# Substitutions in a minibinder against a branched-chain amino acid permease

The target surface covered by this binder consisted of a short strand, a neighbouring loop with an exposed phenylalanine, and a border of nonpolar and charged side chains. It belonged to a branched-chain amino acid transport system permease protein from Alphaproteobacteria. All structures and outcomes here were computed, and none was checked by experiment.

Target sequence: MVYKIDADADRQYIEEFRKMPIGAHSPGLQRVLTIMRLDRGGDQYILVCRKLFEEYVIGKMPPDRDDPIEIEDDMVFATREEAEWEMFCRRWREHTGESINRPFGDE

Starting binder, 75 residues: PTEEHKELKRQLEESRDFWKSKNLKALGVSPEDHKALLRHRTTGKSYLYDLKTKELREISESEIQNYGFISFPNQ

Predicted complex (target, then binder):
């Protein structure tokens, strides 16, 4: 049985990721992120830059790499960290069934 | 932007003509690794370009996953 993300046991990693989405992560958070990346069949979120370092959107890599990336144009992020947070929250909901209702940024 | 960001943008821009001359399309960038992911426009093969050393080599799909490429928009 593959390790499953547990919303109670792994809850501490939500704040760790939120405070530093890009960087060196604890072993526990690394395990969570590895599981999140492992599998959605053909449904992989990817980060797309419309203007490098200035403007990011979330896309989905299609199962056939020859098909165009499906871009979500209605959500535009000014930083990579904001986009990574959105993707993390989506993956958390997908793996645990629990939504994170906490915006990126403020402490 | 940081000086690091400015340098990466400059490296990408200075490489544009070289990539065009080799019939290569830029697909994305890994800022942390100073690498660009390229695709040959007619063969479809993927290449890794080192923005610092200017070395170019073919790269497999499994190896691409080892880099955190930020994709450029569809072209």

At the start, binder H5, L8 and K9 in the first helix, together with loop residue P31, gathered around target F53. The binder's C-terminal loop ran along the target strand from L47 to C49. Each variant was made from the running best and compared with it, and its substitutions were carried forward only where stated.

## H5Y

H5Y ranked far lower than the starting design. The binder's histidine had rested against target F53, whereas the tyrosine variant could not be placed reliably on the target. The larger ring may not have fitted this part of the helix face.

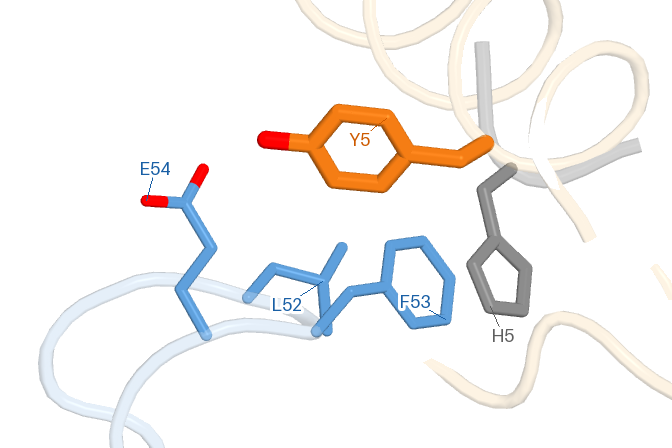
H5Y is overlaid on the earlier pose near target L52, F53 and E54, with the old side chain gray, the new one orange and target residues blue. These views use one predicted model apiece and draw its polar contacts as dashes; the discussion ignores those that don't recur across predictions.

## L8I

L8I was predicted to strengthen binding and became the running best. Leucine and isoleucine both touched target F53 from the first helix. Isoleucine branches closer to the backbone and may have fitted the ring more snugly, although the contacts alone did not explain the gain.

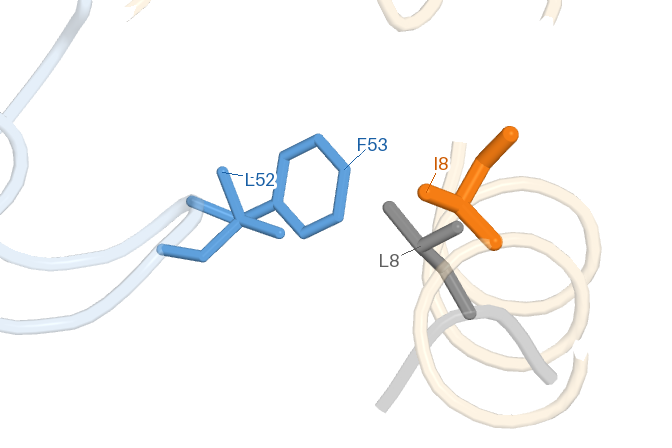
L8I is shown beside target L52 and F53.

## H5M and K9G

Predicted affinity fell sharply with H5M and K9G, and no dependable pose emerged. Both original residues had touched target F53, and binder K9 had formed a salt bridge with target E54. Glycine cannot make that bridge and tends to destabilize helices, but methionine may have shared the blame.

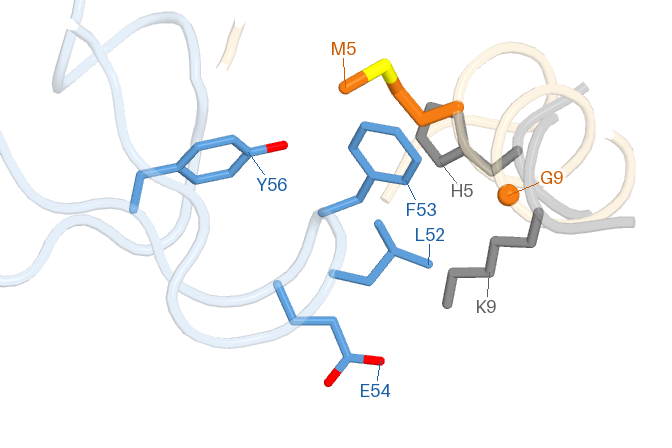
H5M and K9G appear with target L52, F53, E54 and Y56.

## F72K and N74W

F72K with N74W came out far behind in the prediction. In the binder's terminal loop, F72 had lain against target C49, and N74 had hydrogen-bonded to the backbone of target I69. The variant's placement was uncertain. A charge at a nonpolar contact, a bulky ring replacing a small amide, or both could have been responsible.

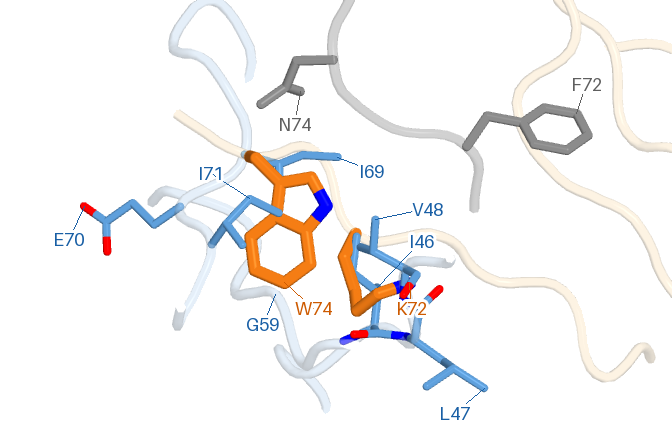
F72K and N74W are overlaid on the earlier pose, with target residues including I46, V48 and I69.

## P31E

P31E left the ranking essentially unchanged. Glutamate kept this loop position's contact with target F53 and added a salt bridge to target R80. Elsewhere, binder K9 reached target L52, while binder R39 approached the like-charged target R65. That repulsion, or the cost of stripping water from glutamate, may have offset the new bridge.

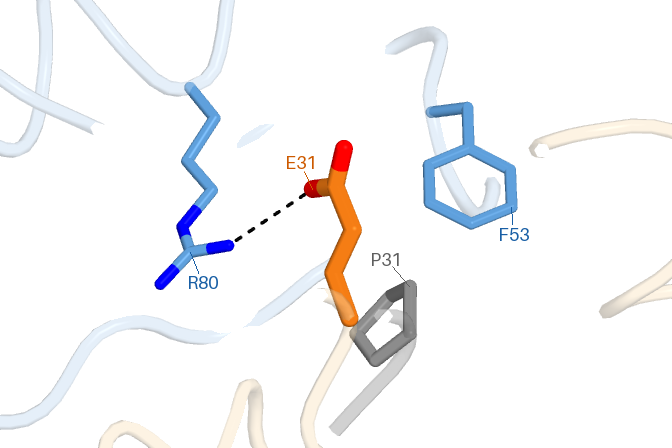
P31E is drawn with target F53 and R80.

## F72L

With F72L, the modelled interface deteriorated severely. Phenylalanine had covered target C49, but with leucine the binder had no reliable pose. Since leucine is also hydrophobic, the size or flat shape of the ring probably mattered.

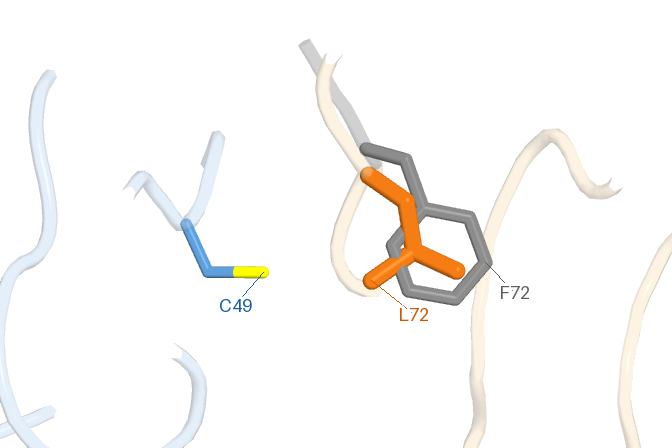
F72L is shown next to target C49.

## I70V and N74D

The variant carrying I70V and N74D ranked lower. Valine retained the isoleucine's target partners, L47, C49, Y56 and R80, with one carbon fewer to fill the space. Aspartate only grazed target I69 and lost the hydrogen bond to its backbone, plausibly because it lacks asparagine's donor group. Either substitution could have caused the drop.

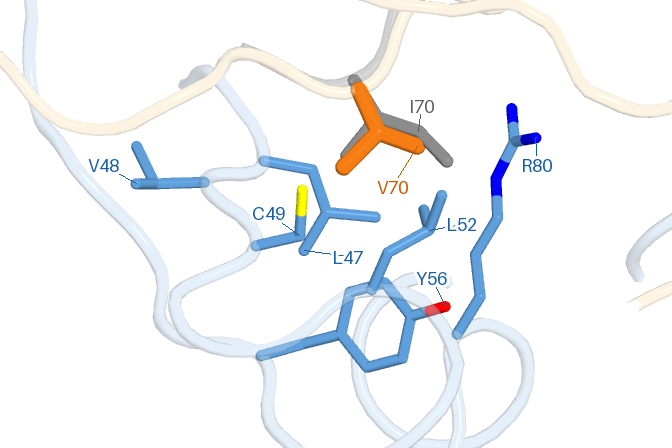
I70V appears among target residues including L47, C49, Y56 and R80.

## P31V and S71Y

P31V and S71Y together came out ahead in the prediction, and both entered the running best. Valine touched target F53, as proline had. Tyrosine preserved the backbone hydrogen bonds to target L47 and C49, while exchanging serine's contact with target V48 for contacts with I46 and M61. Covering those nonpolar residues was a plausible benefit, though this variant did not separate the two substitutions.

Binder R39 also gained a hydrogen bond to the backbone of target R65, binder E61 settled against that arginine, and binder G68 lost a backbone hydrogen bond to target R80.

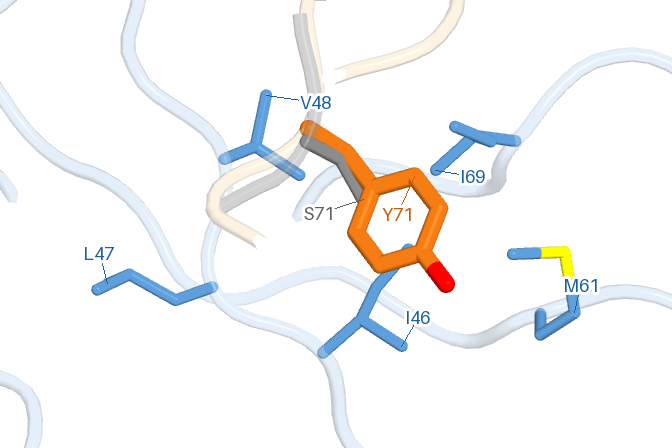
S71Y is shown with target I46, L47, V48, M61 and I69.

## F69L and I70L

Predicted affinity held about level with F69L and I70L. Binder residue 69 only brushed target L47 in either form. L70 kept most of the isoleucine's partners, trading target L52 for F53. Binder K9 gained a contact with target L52, while binder V29 and F72 lost theirs with target L52 and C49, respectively. The site seemed to accommodate a reshaped side chain of equal size at position 70.

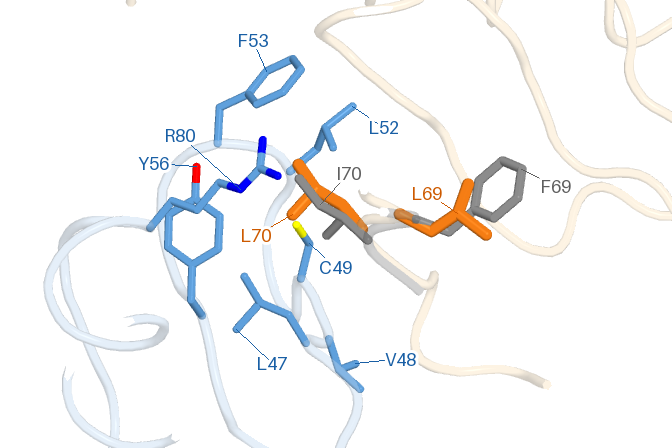
F69L and I70L are drawn with target residues including L47, C49, F53 and Y56.

## H5E and I8L

H5E combined with I8L ranked about the same as the running best. Both helix positions still met target F53, although binder V29 lost touch with target L52. Isoleucine had outranked leucine earlier, so either glutamate compensated or that preference had faded in this background.

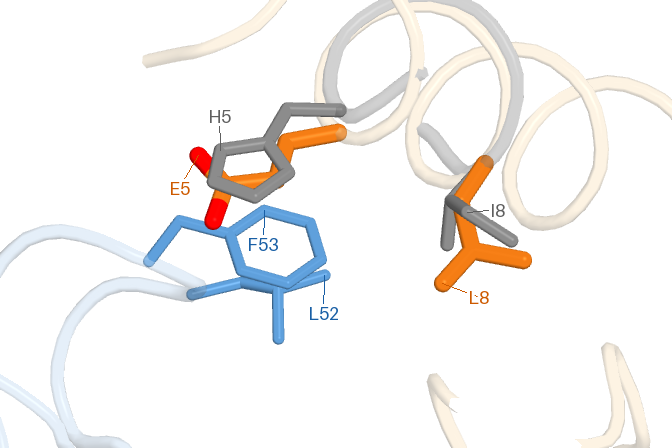
H5E and I8L appear beside target L52 and F53.

## E61Q and G68N

The modelled interface improved with E61Q and G68N, and this variant became the running best. In the binder's second helix, glutamine gave up the salt bridge to target R65 and scarcely touched it. Loop residue 68 remained at the fringe of target R80, and binder K9 gained a contact with target L52. These changes did not clearly explain the gain, and neither substitution was tested alone.

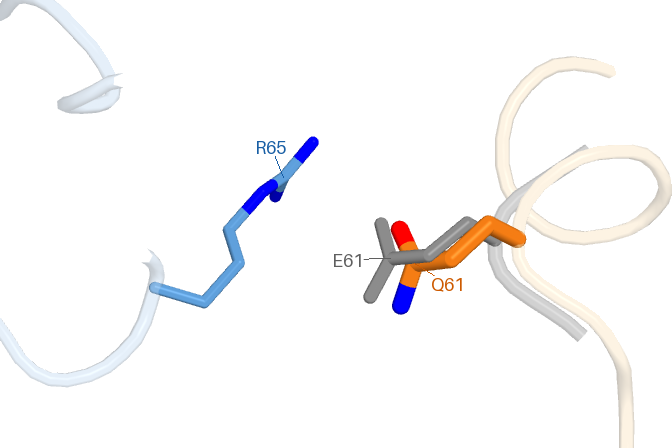
E61Q is shown with target R65.

## K9Y

K9Y was predicted to weaken binding. Lysine had laid its side chain against target L52 and F53 and paired its charge with target E54. Tyrosine made only a glancing contact with L52, suggesting that a flexible, positive side chain suited this mixed surface better.

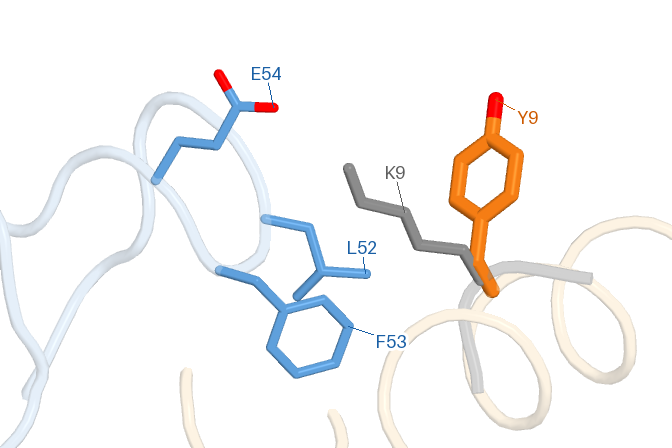
K9Y is drawn near target L52, F53 and E54.

## I70V and F72M

I70V paired with F72M came out behind in the prediction. Valine no longer reached target L47, and methionine lay against target L52 instead of C49. Binder N74 lost its contacts with target P68 and I69, hydrogen bond included. New contacts from binder V29 to target F53 and from binder Y71 to target V48 apparently did not compensate.

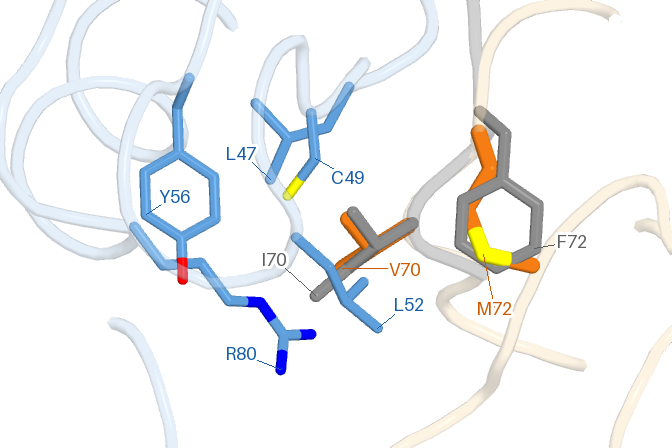
I70V and F72M appear with target L47, C49, L52, Y56 and R80.

## K9Y and Y71F

Predicted affinity fell steeply with K9Y and Y71F. Binder Y9 touched target L52 and F53 and hydrogen-bonded to the L52 backbone, but the salt bridge to target E54 was gone. Binder F71 kept all of the tyrosine's contacts. Because K9Y alone had cost less, removing the hydroxyl at position 71 probably added to the loss, although the contacts did not show how.

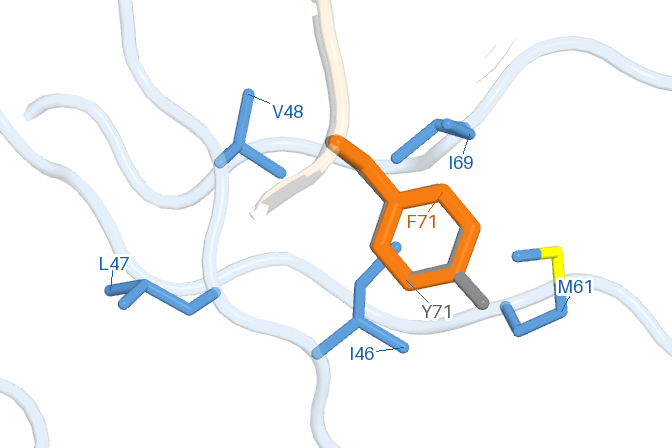
Y71F is shown among target I46, L47, V48, M61 and I69.

## E32V

E32V ranked lower than the running best. The loop glutamate had formed a salt bridge with target R80, whereas valine found no lasting partner. Binder N68 gained hydrogen bonds to target R80 and E84, but these appeared insufficient to replace the charge pair.

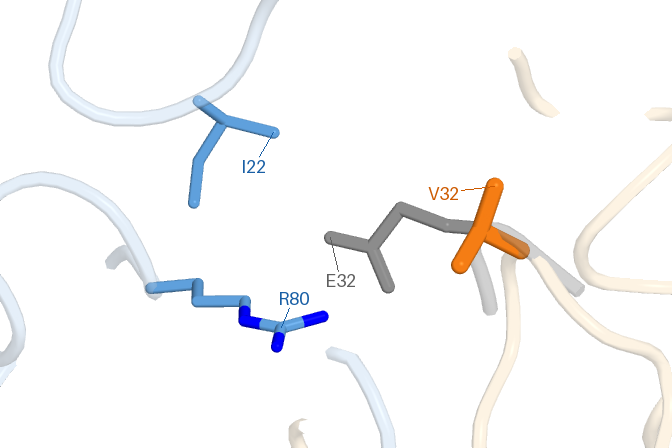
E32V is drawn with target I22 and R80.

## V31P

V31P made no appreciable difference to the ranking. Both residues rested on target F53, and binder N68 gained hydrogen bonds to target R80 and E84. This reversal suggested that S71Y had supplied most of the earlier gain it shared with P31V.

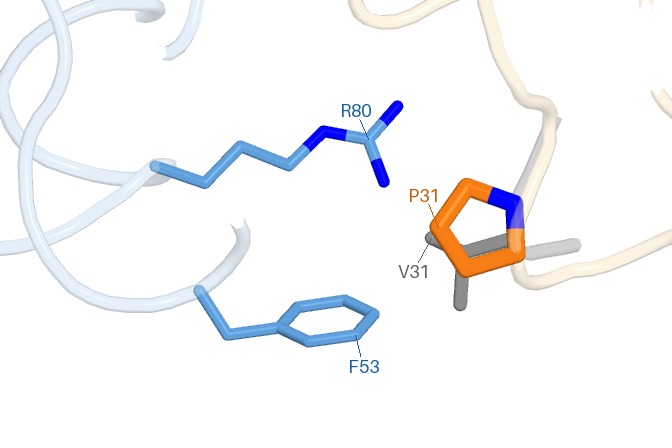
V31P appears beside target F53 and R80.

## R39S

With R39S, predicted binding stayed much the same. From the binder's second strand, arginine had touched target R65, hydrogen-bonded to its backbone and formed a salt bridge with target D66. Serine kept none of these interactions. Polar contacts compete with water, which may explain why they were worth so little here.

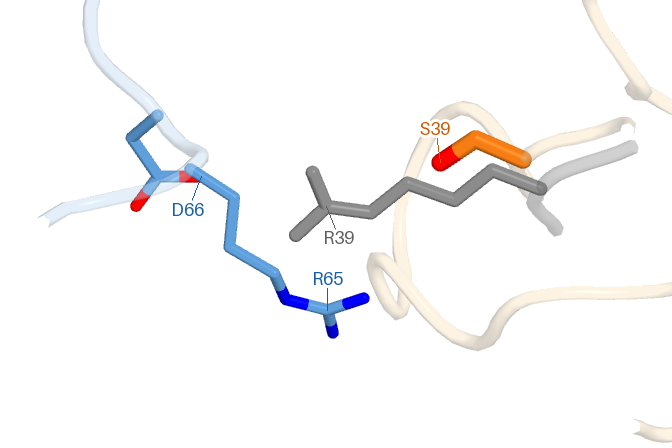
R39S is shown near target R65 and D66.

## H5R and Y71P

H5R with Y71P ranked far lower and gave no trustworthy pose. Binder H5 had touched target F53, while binder Y71 had covered target I46 and M61 and paired with the backbone of L47 and C49. Proline lacks a backbone amide hydrogen and probably disrupted that pairing, though the long, charged arginine may also have contributed.

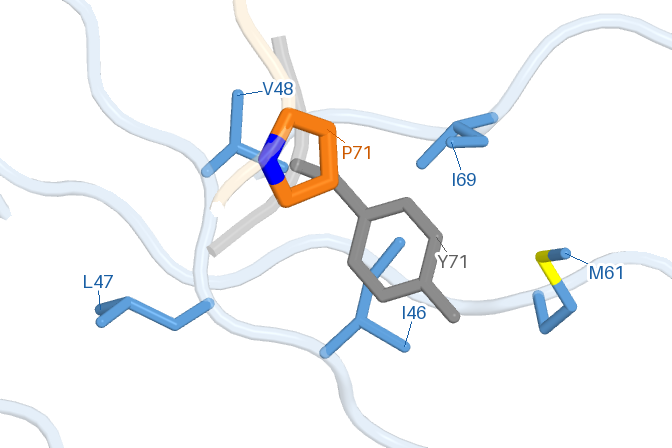
Y71P is drawn with target I46, L47, V48, M61 and I69.

## The overall best: L8I, P31V, E61Q, G68N and S71Y

The design carrying these five substitutions ranked far higher than the start, and its interface was predicted with confidence.

Final sequence: PTEEHKEIKRQLEESRDFWKSKNLKALGVSVEDHKALLRHRTTGKSYLYDLKTKELREISQSEIQNYNFIYFPNQ

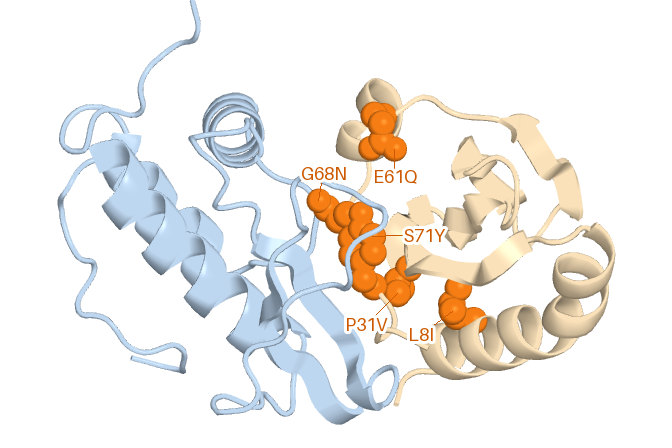
The whole final complex is shown with the target pale blue, the binder pale orange and side chains that differ from the start as orange spheres.

## What this target wants from a binder

The predictions favored a binder loop whose backbone paired with target L47 and C49. Along it, they preferred isoleucine or leucine at position 70, tyrosine at 71 over target I46 and M61, and phenylalanine at 72 against target C49. Asparagine at 74 supplied a hydrogen bond to target I69, though the evidence at binder positions 70 and 74 came only from paired substitutions.

Around target F53, the favored binder had histidine at 5, isoleucine at 8 and valine or proline at 31, with glutamate at 5 and leucine at 8 tolerated together. The charge pairs worth keeping appeared to be binder K9 with target E54 and binder E32 with target R80. Those to target R65 and D66 looked dispensable.

The predictions argued against tyrosine at binder position 5 or 9, valine at 32 and leucine at 72. Less directly, paired substitutions cautioned against glycine at 9, valine at 70, proline or phenylalanine at 71, lysine or methionine at 72, and aspartate or tryptophan at 74.